Biochemist: How does a binder grip a surface where acidic and basic side chains sit side by side, with little exposed grease and water competing for every polar group?

Structural biologist: That is the problem posed by this site on Endonuclease VII from unclassified Kyanoviridae. Our candidate is a helical, 94-residue minibinder. All structures and binding effects here are computed, not measured.

Biochemist: The target sequence is: MRVCNKCGETKEFKSFSPKGKRVDGSRKYSSHCKPCQAKVKKERYSPERKREKDLKSKYGITLNEYDDMLTRQNYKCAICGTDDTTFSNGKRFHVDHCHTTGKVRGLLCGKCNVALGHIGDNIDTLSRMINYLNDNHTDPLQTSGNY

The starting binder is: SIIIIKIINLIRIIKEIKEELKERKESLKIAKLRLKEPKEFKRKNGESNKGADRAIKERTSEIKRLKRYIKYLKEELKHNKKLLKKAIKILLSS

Co-folded model of the target and the binder:
């Protein structure tokens, strides 16, 4: 039996986390019981701090810098202008960066992020796709001229 | 002695709690400022923007979590200050 230093309740040793051994070989246990430890972990929970670590690690930006980009883009995808992040599996707009320089360019919805990734930032490919659509479109409002 | 070691450890813990409180209060200030922008955007442009709605929801949740954790840290600070006062009283009575 051991007294929890946080809640003051006497509990079996199984309610405490093992912490190795003392110099005399006896087992050490945590000073707080497992329920009290869980409460501290819950109170300290910060998905924002975790997200900022991920943003810094992957892209070298802060959460504030992400929010500033979102503000400048009027809370919309930088390419298609959608305000809907649902296609991104309910997630936030993706951070887009140049694969050559690593520089962050803006925030994209999932659809535009995947599309740009498949193109591999190849402007010649994009130009050819534009020409293909212009030459083979069925929209009566567009010109059918060739270049 | 044991009581002197306990006093030193309590002083260190109190210092750490005070530093974390300062950090989290600054984070709360920033979060409140960052909440204003999407709210102002919605007021000016109407309510049809899911990106702004998400931003408001996320920043509001962050503010709630920060306020709760700051309250928890203030309670921890008060508790450890009481323990320190008690330990000092024991030392002075020996």
């Amino acid at each position: 039996m051991r007294v929890c230093n946080k809640c003051g309740e006497t509990k079996e040793f199984k309610s405490f986390s093992p912490k190795g051994k003392r110099v005399d070989g006896s087992r050490k246990y945590s000073s707080h019981c497992k329920p009290c430890q869980a409460k501290v972990k819950k109170e300290r929970y910060s998905p924002e701090r975790k997200r900022e670590k991920d943003l810094k690690s992957k892209y070298g930006i802060t959460l504030n810098e992400y929010d500033d980009m979102l503000t400048r883009q009027n809370y919309k995808c930088a390419i298609c202008g959608t305000d809907d992040t649902t296609f991104s599996n309910g997630k936030r707009f993706h951070v887009d960066h140049c694969h050559t320089t690593g520089k962050v360019r803006g925030l994209l919805c999932g659809k535009c992020n995947v599309a740009l990734g498949h193109i591999g930032d190849n402007i010649d490919t994009l130009s050819r796709m534009i020409n293909y659509l212009n030459d083979n479109h069925t929209d009566p409002l567009q010109t059918s001229g060739n270049y | 002695s044991i009581i002197i070691i306990k006093i030193i450890n309590l002083i260190r813990i109190i210092k750490e709690i005070k530093e974390e409180l300062k950090e989290r209060k600054e984070s709360l200030k920033i979060a409140k400022l960052r909440l204003k922008e999407p709210k102002e955007f919605k007021r000016k442009n109407g309510e049809s923007n899911k990106g702004a709605d998400r931003a408001i929801k996320e920043r509001t949740s962050e503010i709630k979590r920060l306020k709760r954790y700051i309250k928890y840290l203030k309670e921890e600070l008060k508790h450890n200050k009481k323990l320190l006062k008690k330990a000092i009283k024991i030392l002075l009575s020996s």

Each step modifies the incumbent, the best design so far. What is the verdict on N49I+E76Y: tighter, looser or the same?

Structural biologist: Looser, by prediction. In the binder's loop, Ile49 loses asparagine's hydrogen bond to the backbone of target Asn74. On helix 2, Tyr76 packs against target Lys6 and His32 and hydrogen-bonds to the latter, but forfeits glutamate's salt bridge to Lys6. Either loss could matter.

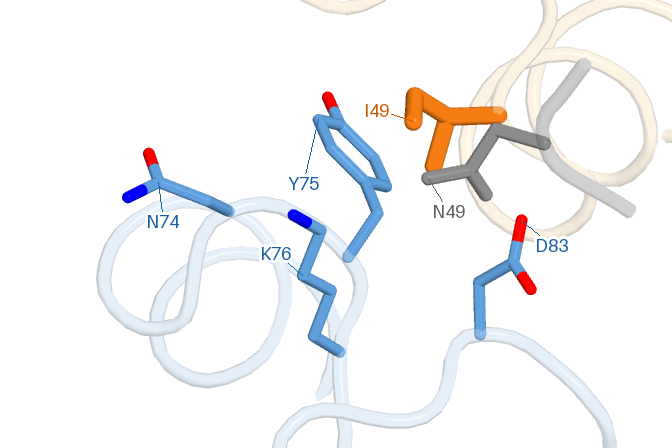
N49I beside target Asn74, Tyr75 and Asp83, with the old side chain gray, the new orange and target residues blue. Throughout, dashed lines are the polar contacts of just the one model drawn; the discussion ignores those that don't recur across predictions.

Biochemist: What happens to affinity with R34H+F41M?

Structural biologist: Predicted affinity holds steady. On helix 1, His34 replaces a salt bridge to target Asp68 with a hydrogen bond and rests against Asn64 and Asp67, perhaps compensating. Met41 keeps phenylalanine's contact with target Tyr75, though not Asn74. Ties leave the incumbent unchanged.

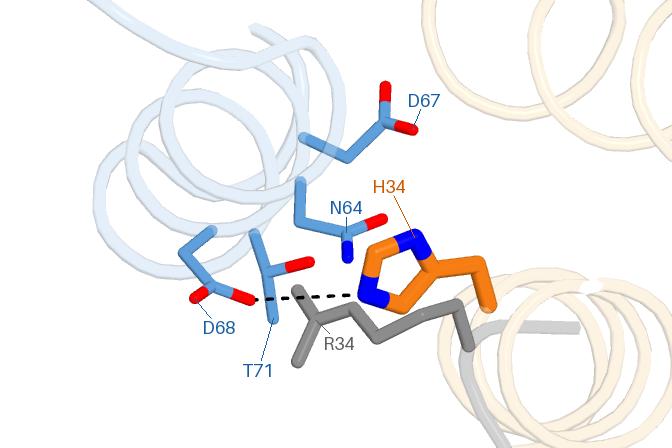
R34H beside target Asn64, Asp67 and Asp68.

Biochemist: Is E37L+N49F a stronger binder?

Structural biologist: No, it is predicted to bind about as well. Leu37 only grazes target Thr71, where glutamate packs. Phe49 gives up the bond to target Asn74 and lies against Lys76 and Asp83, suggesting that bond is replaceable.

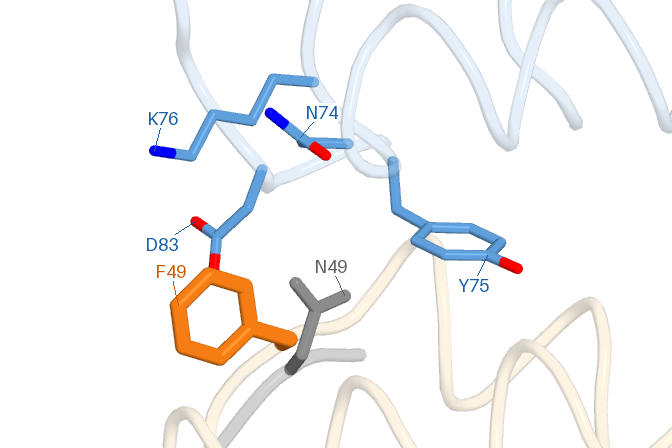
N49F beside target Asn74, Lys76 and Asp83.

Biochemist: Consider E37Q+Y72S. Does it raise, lower or preserve binding?

Structural biologist: Preserves it, as modelled. Gln37 hydrogen-bonds to target Thr71. Ser72 exchanges ring packing against target Val40 and Glu43 for hydrogen bonds to Lys6 and Glu43, possibly an even trade.

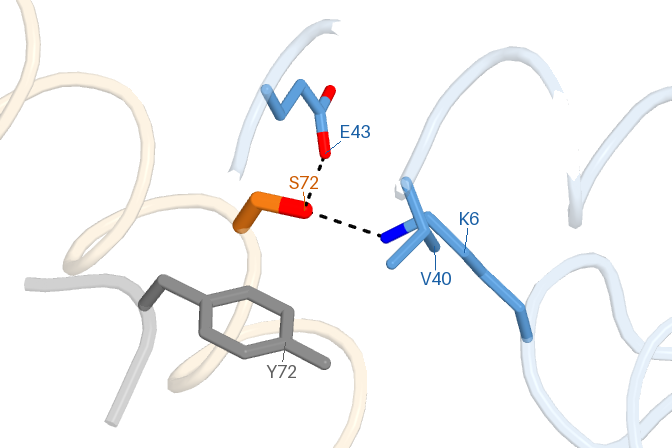
Y72S beside target Lys6, Val40 and Glu43.

Biochemist: Is R54S+R68W tighter, looser or the same?

Structural biologist: Looser, by prediction. Arg54 reaches the backbone of target Gly90 and lies along Arg92; the short Ser54 bonds to the Lys91 backbone instead. Trp68 trades a salt bridge with target Glu43 for packing, and binder Glu76 loses its bridge to target Lys6. Lost reach and charge pairing may both contribute.

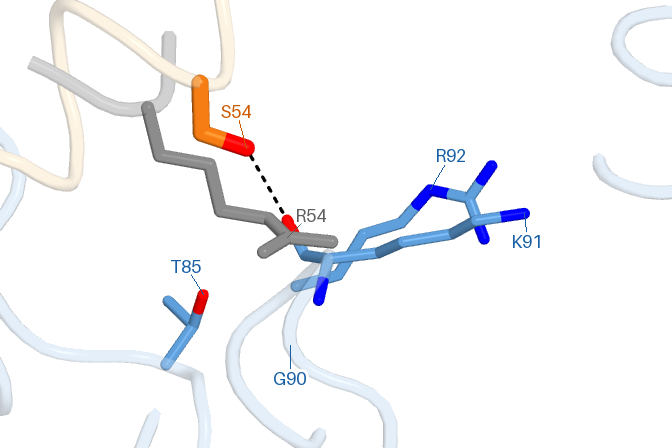
R54S beside target Gly90, Lys91 and Arg92.

Biochemist: What happens to affinity when I5D+R59K is introduced?

Structural biologist: Predicted affinity rises, so this becomes the incumbent and both swaps are carried forward. Binder position 5 has no lasting target contact before or after. On helix 2, Lys59 keeps arginine's salt bridge to target Asp67 without its packing, while binder Arg34 now settles against Asp67 and binder Glu76 against target Lys6. These small shifts don't clearly explain the gain, and neither swap can be credited alone.

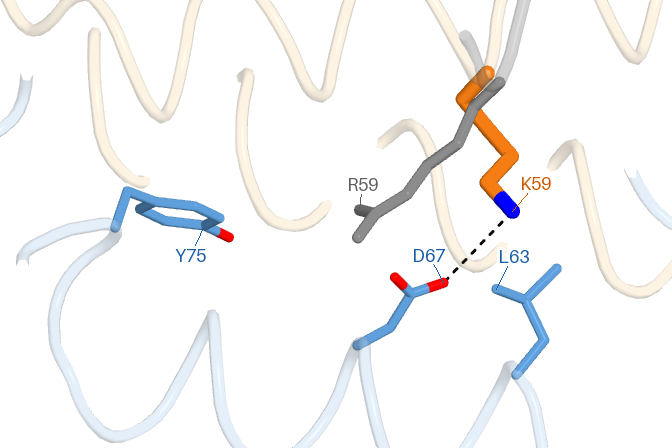
R59K beside target Leu63, Asp67 and Tyr75.

Biochemist: Does adding S48D+Y72L make a stronger binder?

Structural biologist: No, computed binding is similar. Loop position 48 just brushes target Asp83 either way. Leu72 covers target Val40 and Glu43 as tyrosine does, so the ring seems dispensable.

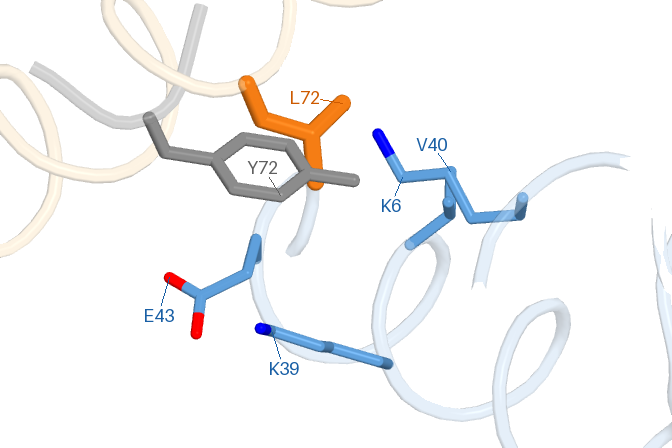
Y72L beside target Val40 and Glu43.

Biochemist: Does E58K+K59L raise, lower or preserve binding?

Structural biologist: Lowers it sharply, in the prediction. Glu58 pairs with target Arg51 and Arg92, whereas Lys58 puts positive charge beside Arg92. Leu59 abandons target Asp67, and binder Arg34 loses its bridge to Asp68. Broken charge complementarity is the likely cause.

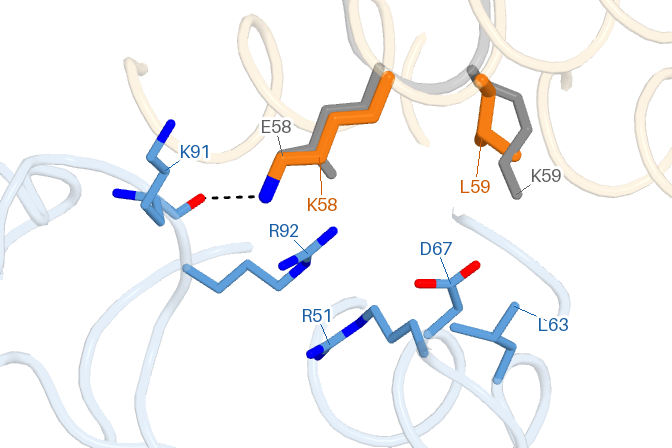
E58K+K59L beside target Arg51, Asp67 and Arg92.

Biochemist: Give a verdict on E20Q+E76M.

Structural biologist: Looser, as computed. Glu20 only skims target Arg44 in this incumbent, and Gln20 has no steady partner. Met76 loses both packing and the salt bridge with target Lys6, plausibly the larger cost.

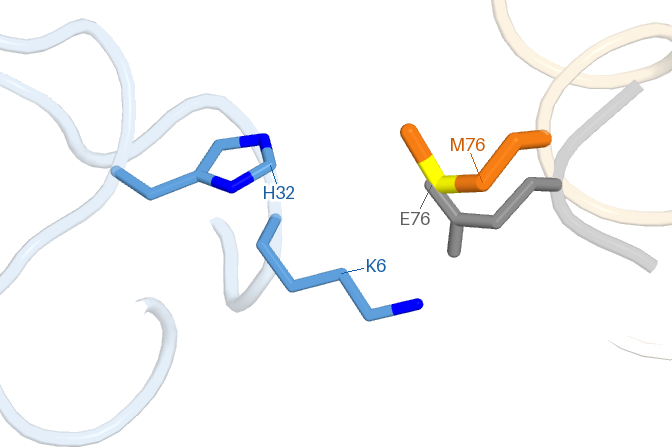
E76M beside target Lys6 and His32.

Biochemist: How does affinity respond to E23D+R34N?

Structural biologist: Predicted affinity falls steeply. In the incumbent, Glu23 pairs with target Arg49 and Arg34 with target Asp68. Shorter side chains might not reach, but the variant has no reliable bound arrangement, so its contacts are unknown.

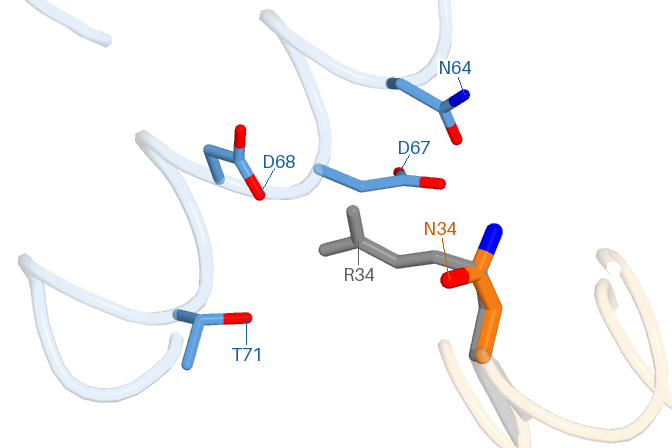
R34N laid onto the earlier design's pose, beside target Asp67 and Asp68.

Biochemist: Is A52N+R68H stronger?

Structural biologist: No, it is expected to bind about equally. Asn52 rests on target Tyr75 as alanine does. His68 holds target Glu43 by a hydrogen bond instead of a salt bridge, which apparently suffices.

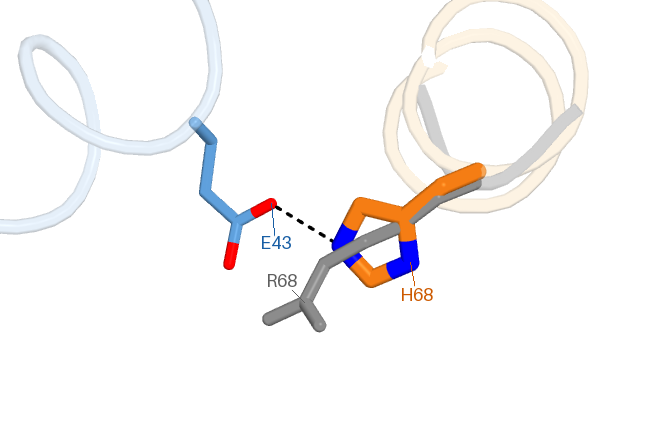
R68H beside target Glu43.

Biochemist: Consider P38L+E58Q. Which way does binding go?

Structural biologist: Down, by prediction. Leu38 retains proline's contact with target Tyr75. Neutral Gln58 bonds to the backbone of target Lys91 but loses the bridges to Arg51 and Arg92, again suggesting that this position needs an acid.

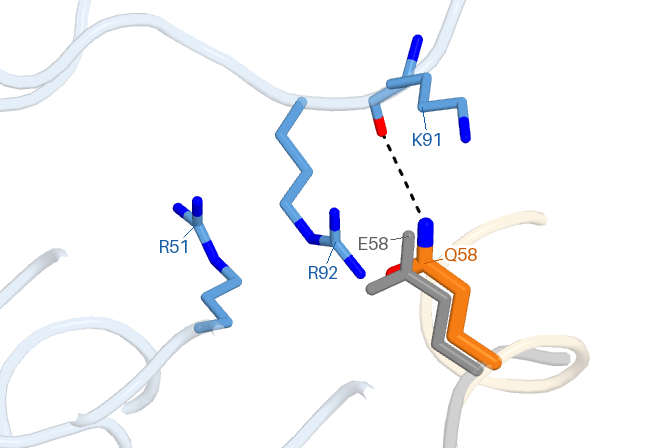
E58Q beside target Arg51, Lys91 and Arg92.

Biochemist: E23D+G51A: tighter, looser or the same?

Structural biologist: Far looser, by prediction, with no trustworthy pose to inspect. In the incumbent, binder Gly51 bonds backbone to backbone with target Asp83. E23D also appears in the earlier step lacking a pose, which makes it a suspect, though it is never tested alone.

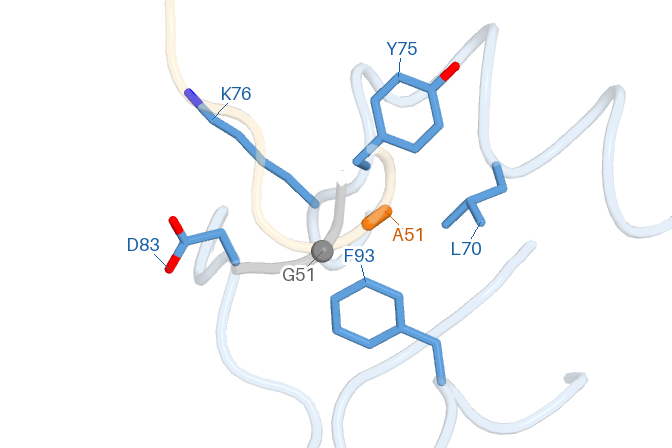
G51A laid onto the earlier design's pose, beside target Tyr75, Asp83 and Phe93.

Biochemist: What happens to affinity with E58D+R65H?

Structural biologist: Predicted affinity rises, giving a new incumbent. Asp58 keeps the bridges to target Arg51 and Arg92 with a shorter side chain. His65 turns a salt bridge with target Glu48 into a hydrogen bond and packs against Ser46 as well as Pro47. Binder Ser61 and the Glu62 backbone also bond to Glu48, and Glu62's charge no longer crowds it. A closer polar fit may explain the gain, although binder Glu23 loses its bridge to target Arg49.

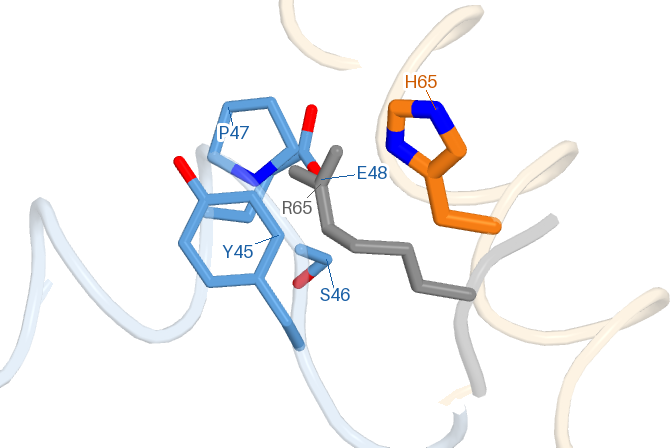
R65H beside target Ser46, Pro47 and Glu48.

Biochemist: Is P38A+R54K a stronger binder?

Structural biologist: No, modelled binding is comparable. Ala38 still touches target Tyr75 and adds a backbone hydrogen bond. Lys54 loses arginine's bonds to the target backbone but still lies along Lys91 and Arg92, so its long hydrocarbon stem may be what counts.

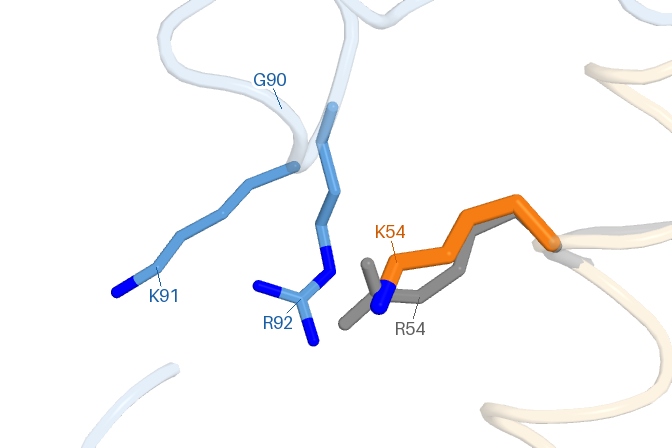
R54K beside target Gly90, Lys91 and Arg92.

Biochemist: Does I13N+G51V raise, lower or preserve binding?

Structural biologist: Preserves it, by prediction. Binder position 13 goes from no steady contact to grazing target His32. Val51 loses glycine's backbone bond but nestles among target Tyr75, Asp83, Thr85 and Phe93, while binder Lys50 bonds to Asp83's backbone. Glycine therefore seems optional.

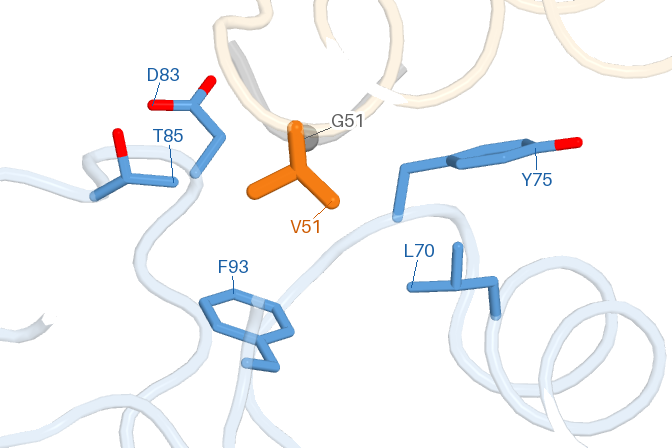
G51V beside target Tyr75, Asp83, Thr85 and Phe93.

Biochemist: And the verdict on G51R+R68Y?

Structural biologist: Looser, as computed. Binder Arg51 occupies the same niche, losing glycine's bond but bonding to target Ser88 and the Asp84 and Lys91 backbones. Tyr68 bonds to target Glu43 instead of the Tyr45 backbone. The contacts don't readily explain the decline; partly burying arginine's charge might be costly.

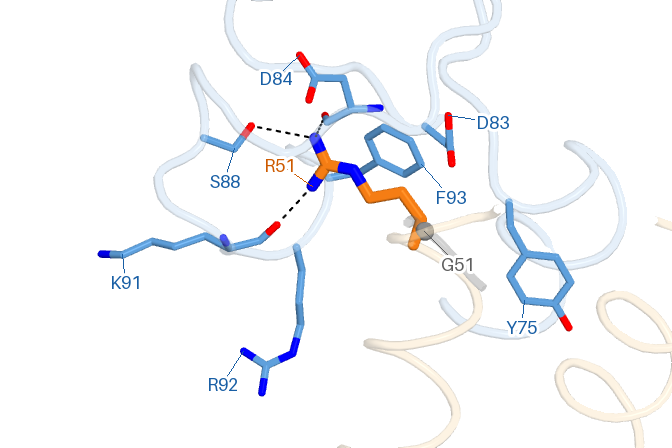
G51R beside target Asp83, Asp84, Ser88 and Lys91.

Biochemist: Which design comes out best?

Structural biologist: The predictions favor the starting binder with I5D+E58D+R59K+R65H: SIIIDKIINLIRIIKEIKEELKERKESLKIAKLRLKEPKEFKRKNGESNKGADRAIKDKTSEIKHLKRYIKYLKEELKHNKKLLKKAIKILLSS

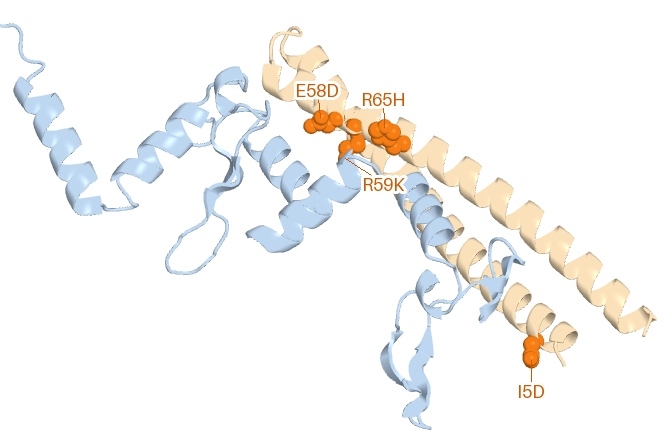
The final complex, target pale blue and binder pale orange, with side chains that differ from the start as orange spheres.

Biochemist: So what does this target want from a binder?

Structural biologist: The predictions favor matched charges along helix 2: an acid at 58 for target Arg51 and Arg92, a base at 59 for target Asp67, and glutamate at 76 for target Lys6. Histidine at 65, alongside Asp58, appears to suit target Ser46 through Glu48, and a long side chain at 54 suits target Lys91 and Arg92. Binder residues 38, 41, 52 and 55 supply largely nonpolar packing around target Tyr75, while arginine or histidine at 34 engages target Asp68. Binder positions 37 and 72 tolerate varied chemistry.

Because the swaps come in pairs, these assignments are inferences. Still, the predictions argue against removing the charges at 58, 59 or 76, and for caution with aspartate at 23, arginine at 51, serine at 54 and large aromatics at 68.